# A nanobody against a DUF1799 protein

Let's start with the surface this nanobody covers, on a DUF1799 domain-containing protein from an unclassified Nitratiruptor. It is mostly helical, with hydrophobic side chains lying among charged and polar ones. All structures and binding effects here are model predictions, so please don't take them for experimental findings.

Target sequence, possibly a single domain: MPESVQEIVDFFHKINTQWRIAPMGGVIGLDYMAVIEIARIYEFELTTFAMDVIREMERFYIERQNNGSR

Starting nanobody, our first lead: QVQLQESGGGLVQPGGSLRLSCAASGRTFDIILMSWFRQAPGKEREFVAVAFSSGGRTFYADSVQGRFTVSRDDAKNTVYLQMNSLKPEDTAVYYCAIVLLDFSSPPPYYWGQGTQVTVSA

Structure prediction before any mutation:
Amino acid sequence: MPESVQEIVDFFHKINTQWRIAPMGGVIGLDYMAVIEIARIYEFELTTFAMDVIREMERFYIERQNNGSR
Amino acid sequence: QVQLQESGGGLVQPGGSLRLSCAASGRTFDIILMSWFRQAPGKEREFVAVAFSSGGRTFYADSVQGRFTVSRDDAKNTVYLQMNSLKPEDTAVYYCAIVLLDFSSPPPYYWGQGTQVTVSA
């Protein structure tokens, strides 16, 4: 729920090592199988709300990575 | 690094409105989200609203849904919180918070110093 937005951002920091990278170096997206496993380990509940927030952060990261690599 | 400047707090009667502002300066191009939290006396800090960067979604705490609107002016690197239909339970110090997504380091939180909102008859 709403008080968990900060918790979702904190969780995003924990999965910031799980990016899928193309052979030529572009970011494809998060490895969601790894995300699910890390969430289970940290006992973080992946609600639909949490997933929506994570996907917004993922979109931002991919955009910045792709623009910054040019 | 980023510096935050909050403004717009004050005393208002129930049913009234206030608009909070939080201006960011410094490394603002990496800001992935701008958000509002609040802390009432004797309570834990709680989430109020968040706006993701341009074209992104906004999210609200259930207690403020329909009454508060978060928005961004990207030209000024400023987030606003329009608070309508204010209730005494909205009384709190309101904090602006941002997250940077920096590819060279873990994203840190930056917090403002807070602005007091008091809703009383």

Numbering runs sequentially along each chain, without an antibody scheme. Replacements are always in the binder, and each variant is built on and compared with the current lead.

## 1. I31R+L33M+V50P+F103Y

This variant ranks lower. In the lead, I31 in CDR1 only grazes target F60, L33 grazes target V9, V50 in CDR2 has no steady contact, and F103 in CDR3 rests on target Y61. The variant has no reliable pose, and we cannot single out a cause.

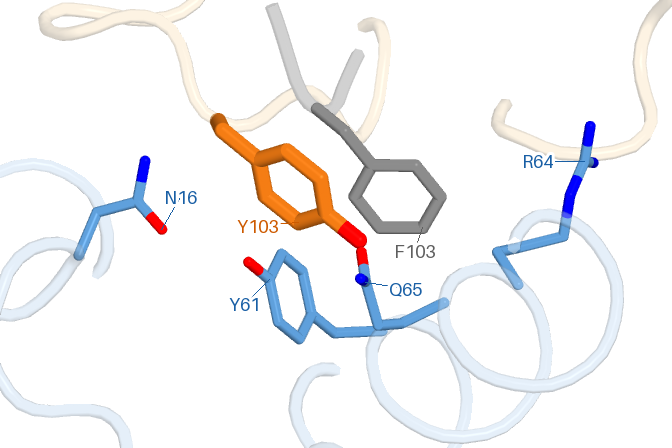
F103Y overlaid on the lead's pose near target Y61 and R64, with the old side chain gray, the new one orange and target residues blue. The close-ups each come from a single predicted structure, whose polar contacts are dashed; the discussion ignores those that don't recur across predictions.

## 2. F29D+I31F+F52Y+P107R

Predicted binding is reduced. In the lead, F29 hydrogen-bonds through its backbone to target R64, F52 lies against target V53 and E56, and P107 meets target H13. New charges or the added hydroxyl might disturb these sites, but the pose is too uncertain to tell.

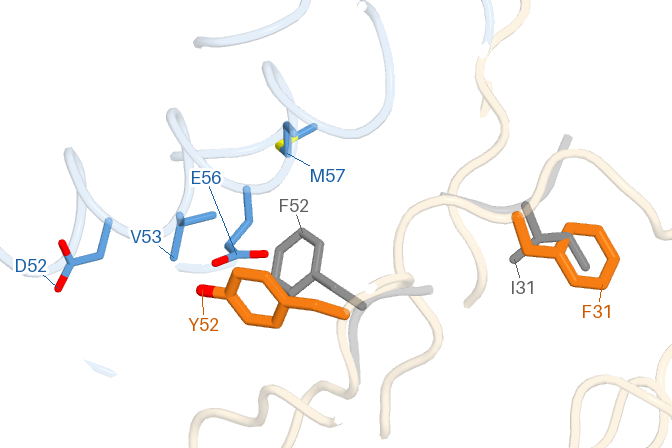
F52Y and I31F overlaid on the lead's pose, with target D52, V53, E56 and M57.

## 3. Y109F

Predicted affinity increases, and this becomes the current lead. In CDR3, Y109 hydrogen-bonds to target D10 and the backbone of Q6. Phenylalanine gives up those bonds but keeps the ring against target Q6 and V9. Elsewhere, binder F47 gains target F49, and binder V50 gains target V5. Perhaps losing the hydroxyl lets these nonpolar surfaces settle together.

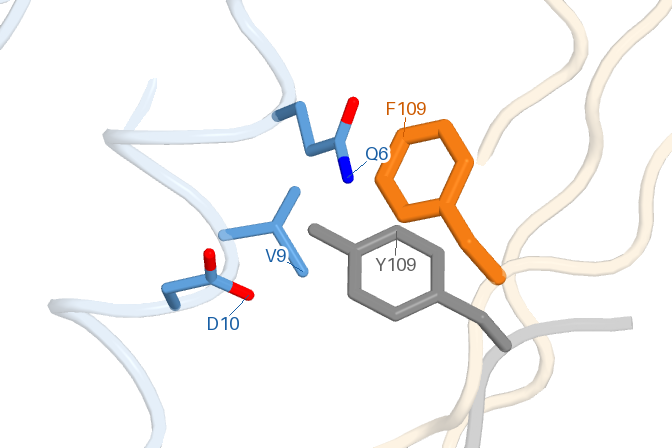
Y109F beside target Q6, V9 and D10.

## 4. D30N

The model finds this variant less likely to bind. D30 in CDR1 forms a salt bridge with target R64. Asparagine is similar in size but neutral, and no dependable pose emerges. The charge pair plausibly helps hold this particular lead in place.

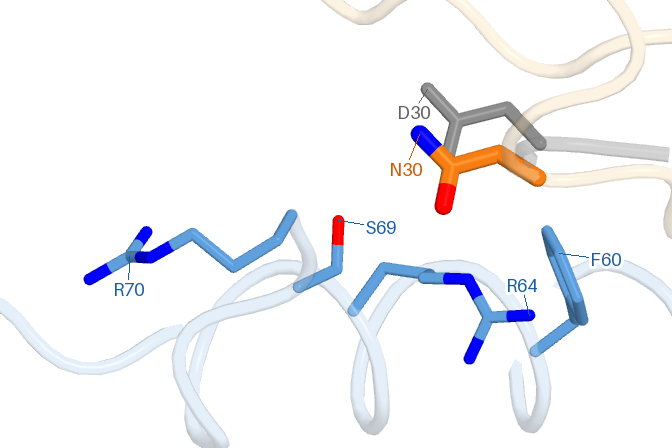
D30N overlaid on the lead's pose near target F60 and R64.

## 5. F103Y

On its own, this replacement ranks lower. Binder F103 now sits against target Y61 and Q65. Tyrosine adds only a hydroxyl, yet the model cannot place the variant confidently. That group may be crowded, or lose water without finding a partner.

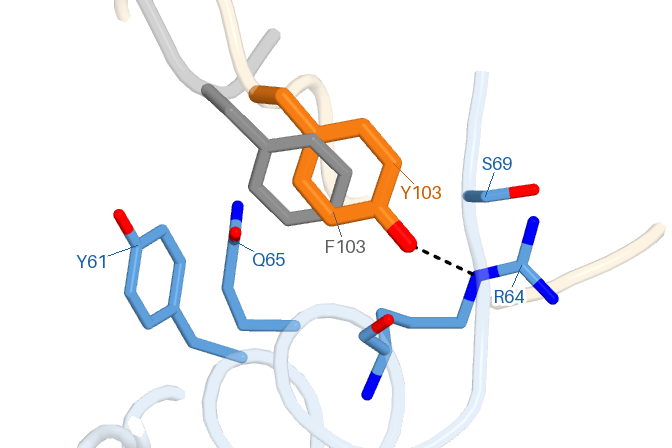
F103Y with target Y61, R64 and Q65.

## 6. F109Q

Predicted affinity decreases. We trade the ring covering target Q6 and V9 for a flexible, polar amide, and the pose becomes uncertain. Taken with Y109F, this suggests that nonpolar surface matters more here than hydrogen bonding.

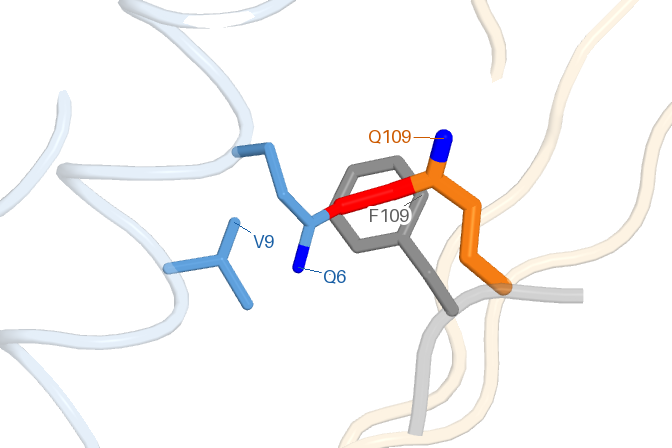
F109Q beside target Q6 and V9.

## 7. F52N

Here predicted binding is greatly reduced. F52 in CDR2 covers target V53, E56 and M57, and with asparagine there is no convincing pose. A small polar side chain probably cannot replace a broad ring against valine and methionine.

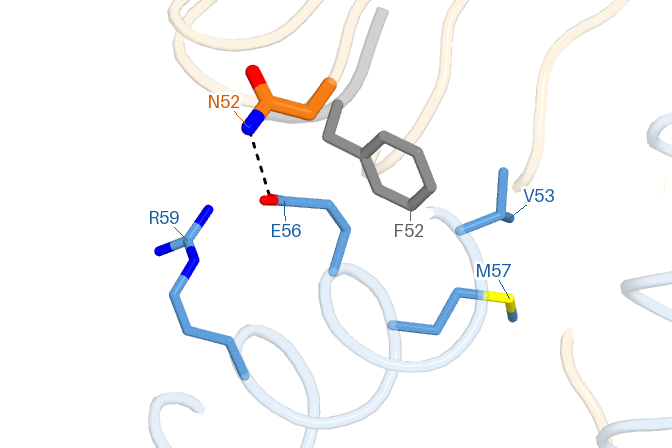
F52N with target V53, E56 and M57.

## 8. F29Y+I31E+F52Y+F59Y

This combination ranks far lower. In the lead, F29 touches target R70 and I31 skims F60, while binder F52 and F59 together cover target F49, D52, V53, E56 and M57. Every replacement adds polarity, which may suit the hydrophobic parts poorly. Without a trustworthy pose or separate tests, we cannot divide the blame.

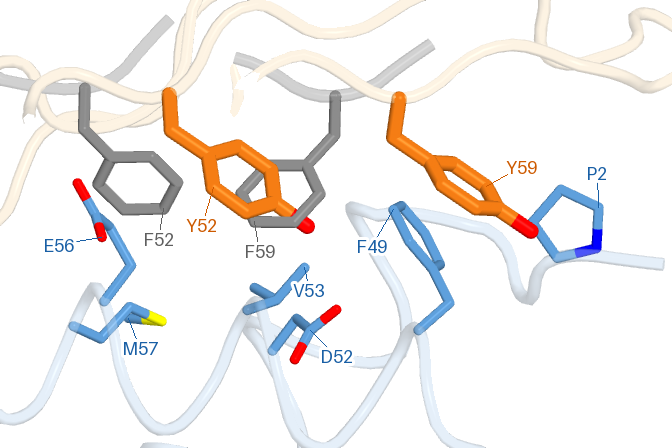
F59Y and F52Y with target F49, D52, V53, E56 and M57.

## 9. F59M

With methionine, the binder is less likely to bind, by the model. F59 in CDR2 spreads across target F49, D52, V53 and E56. Its replacement is also hydrophobic, yet yields no secure pose, so the flat, rigid shape of the ring seems to matter.

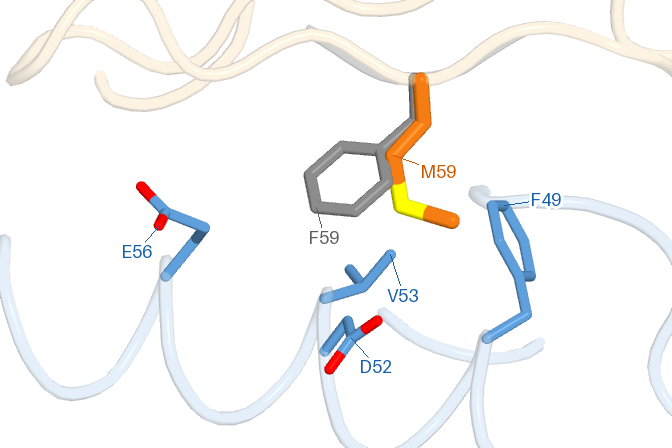
F59M overlaid on the lead's pose, with target F49, D52, V53 and E56.

## 10. F29S+I32V+S53A+P107L

Predicted binding is reduced. In the lead, I32 in CDR1 contacts target M57 and F60, and S53 in CDR2 also meets F60. Binder F29 touches target R70, and P107 brushes V9. Shrinking the side chains around F60 could loosen the fit, but the pose is unresolved and the replacements come together.

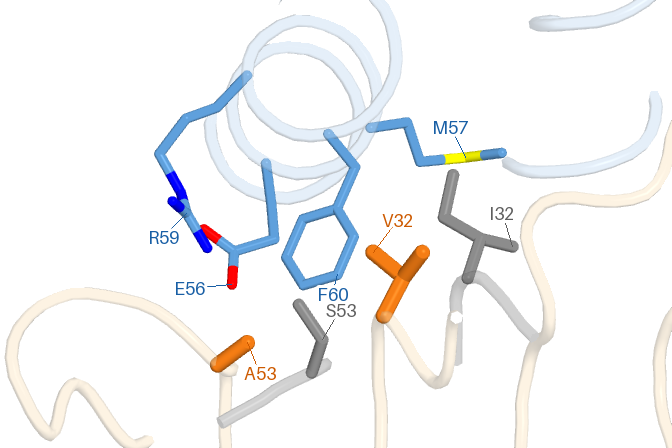
I32V and S53A with target M57, R59 and F60.

## 11. F103L

Predicted binding is essentially unchanged, and we keep the current lead. Leucine holds the contact with target Y61 and lets go of Q65. Since leucine is tolerated and tyrosine fares worse, nonpolar character appears more important here than aromaticity.

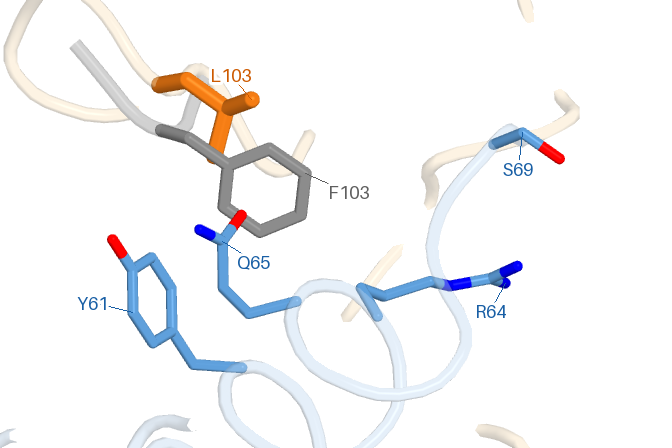
F103L beside target Y61 and Q65.

## 12. S54G

This variant ranks higher and becomes the current lead. S54 in CDR2 has no steady target contact, and glycine only just reaches target R59. The contacts don't explain the gain, though glycine's backbone freedom might ease the loop.

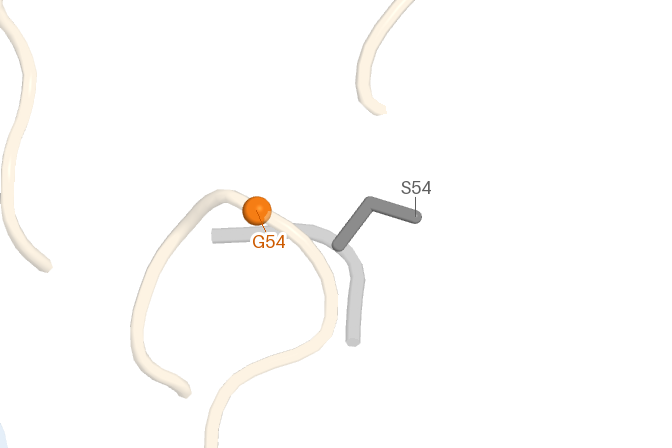
S54G, with no target residue close enough to be drawn.

## 13. P107I

Predicted affinity stays about the same, so the lead stands. P107 in CDR3 now has no consistent contact, whereas isoleucine reaches target V9 and H13. Meanwhile, binder F29 loses a contact with target R64, so the gain and the loss may cancel.

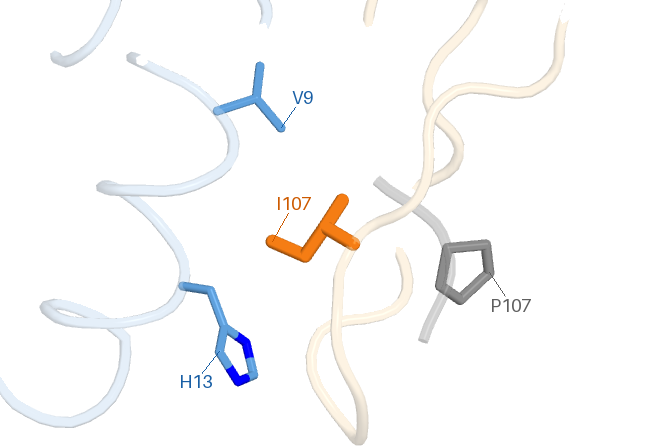
P107I near target V9 and H13, with the old binder overlaid on the new pose.

## 14. D30N+S53F+L101W+P107I

Predicted binding is greatly improved, and all these replacements pass into the current lead. In CDR3, L101 touches target F60 and Y61, and the larger tryptophan extends to F12 and M57 as well. I107 now lies against target V9 and F12.

In CDR2, F53 keeps serine's backbone hydrogen bond to target R59 and its contact with F60, while adding packing against R59 and E63. N30 exchanges the salt bridge to target R64 for a hydrogen bond and also meets F60.

Other residues adjust too. Binder F37 gains target V5, and F103 gains F60 and a backbone hydrogen bond to N16. Binder F29 loses target R64, F52 loses M57, and R57 loses a backbone hydrogen bond to E56.

Fuller hydrophobic coverage is a plausible explanation, but no single replacement can take the credit. Notice that D30N alone ranks lower and P107I alone changes little, so context appears to matter.

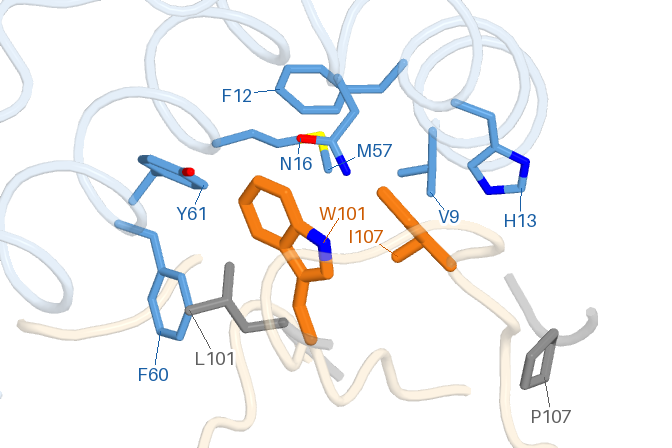
L101W and P107I with target V9, F12, M57, F60 and Y61.

## 15. S105R

This variant ranks lower. S105 in CDR3 hydrogen-bonds to target N16, while arginine finds no steady partner, perhaps because it is too long. In CDR2, G54 and R57 gain backbone hydrogen bonds to target R59 and E56, respectively. However, F53 stops packing against target R59 and F60, and R57 against D52.

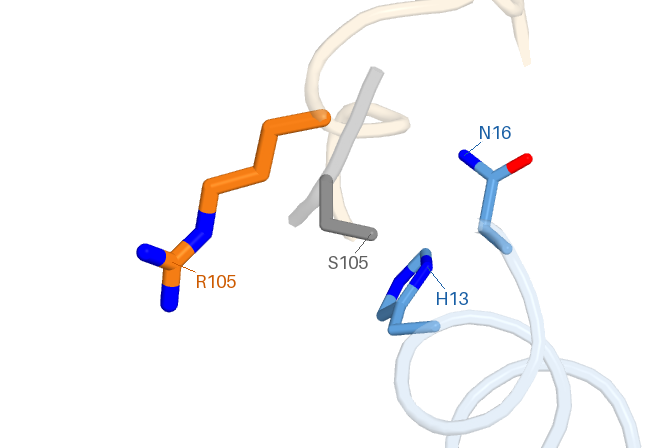
S105R beside target H13 and N16.

## 16. R57V

Predicted affinity decreases sharply. R57 in CDR2 lies along target D52 and E56 and forms a salt bridge with D52. Valine retains only the E56 contact. This acidic patch apparently needs arginine's reach and positive charge.

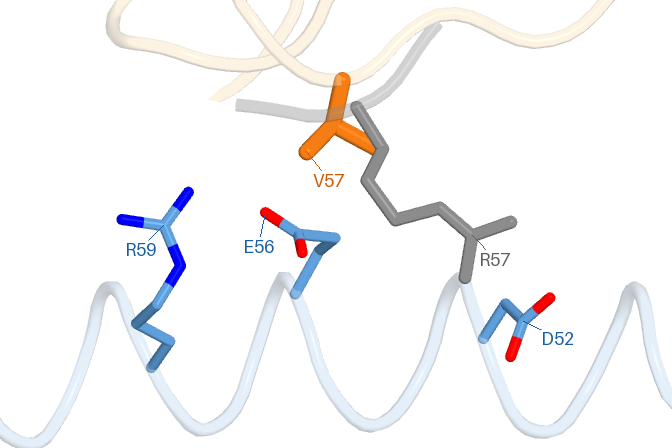
R57V with target D52 and E56.

## What this target wants

The best design is variant 14, carrying D30N+S53F+S54G+L101W+P107I+Y109F. It ranks far higher than the start, and its predicted interface is moderately confident.

Final sequence: QVQLQESGGGLVQPGGSLRLSCAASGRTFNIILMSWFRQAPGKEREFVAVAFFGGGRTFYADSVQGRFTVSRDDAKNTVYLQMNSLKPEDTAVYYCAIVLWDFSSPIPFYWGQGTQVTVSA

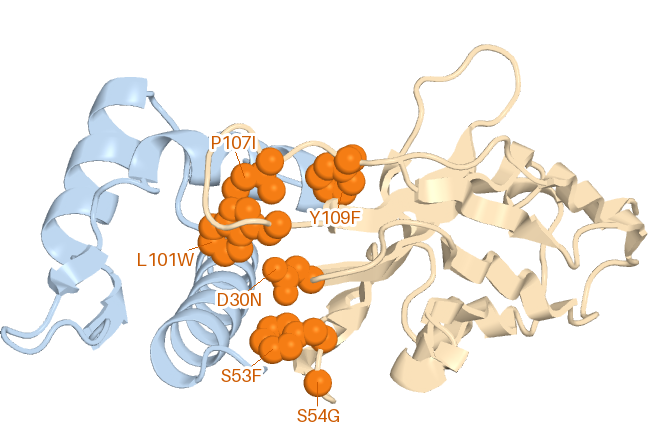
The final complex, with the target pale blue, the binder pale orange and side chains that differ from the start as orange spheres.

The predictions favor broad nonpolar coverage. Binder F52 and F59 supply rings over the target helix around F49 and V53. Binder I32, F53, W101 and a nonpolar residue at 103 surround target F60 and Y61, with W101 reaching F12. Binder F37, F47, V50, I107 and F109 cover the target's V5, Q6 and V9.

They also favor well-matched polar partners: a long, positive side chain at binder 57 for target D52, and a small hydrogen-bonding one at 105 for target N16. Target R64 pairs with binder 30, where asparagine fares well only alongside its companion replacements. Glycine is preferred over serine at binder 54.

By the model, we should avoid adding polarity at binder 103 or 109, removing the rings at 52 or 59, and putting arginine at 105 or valine at 57.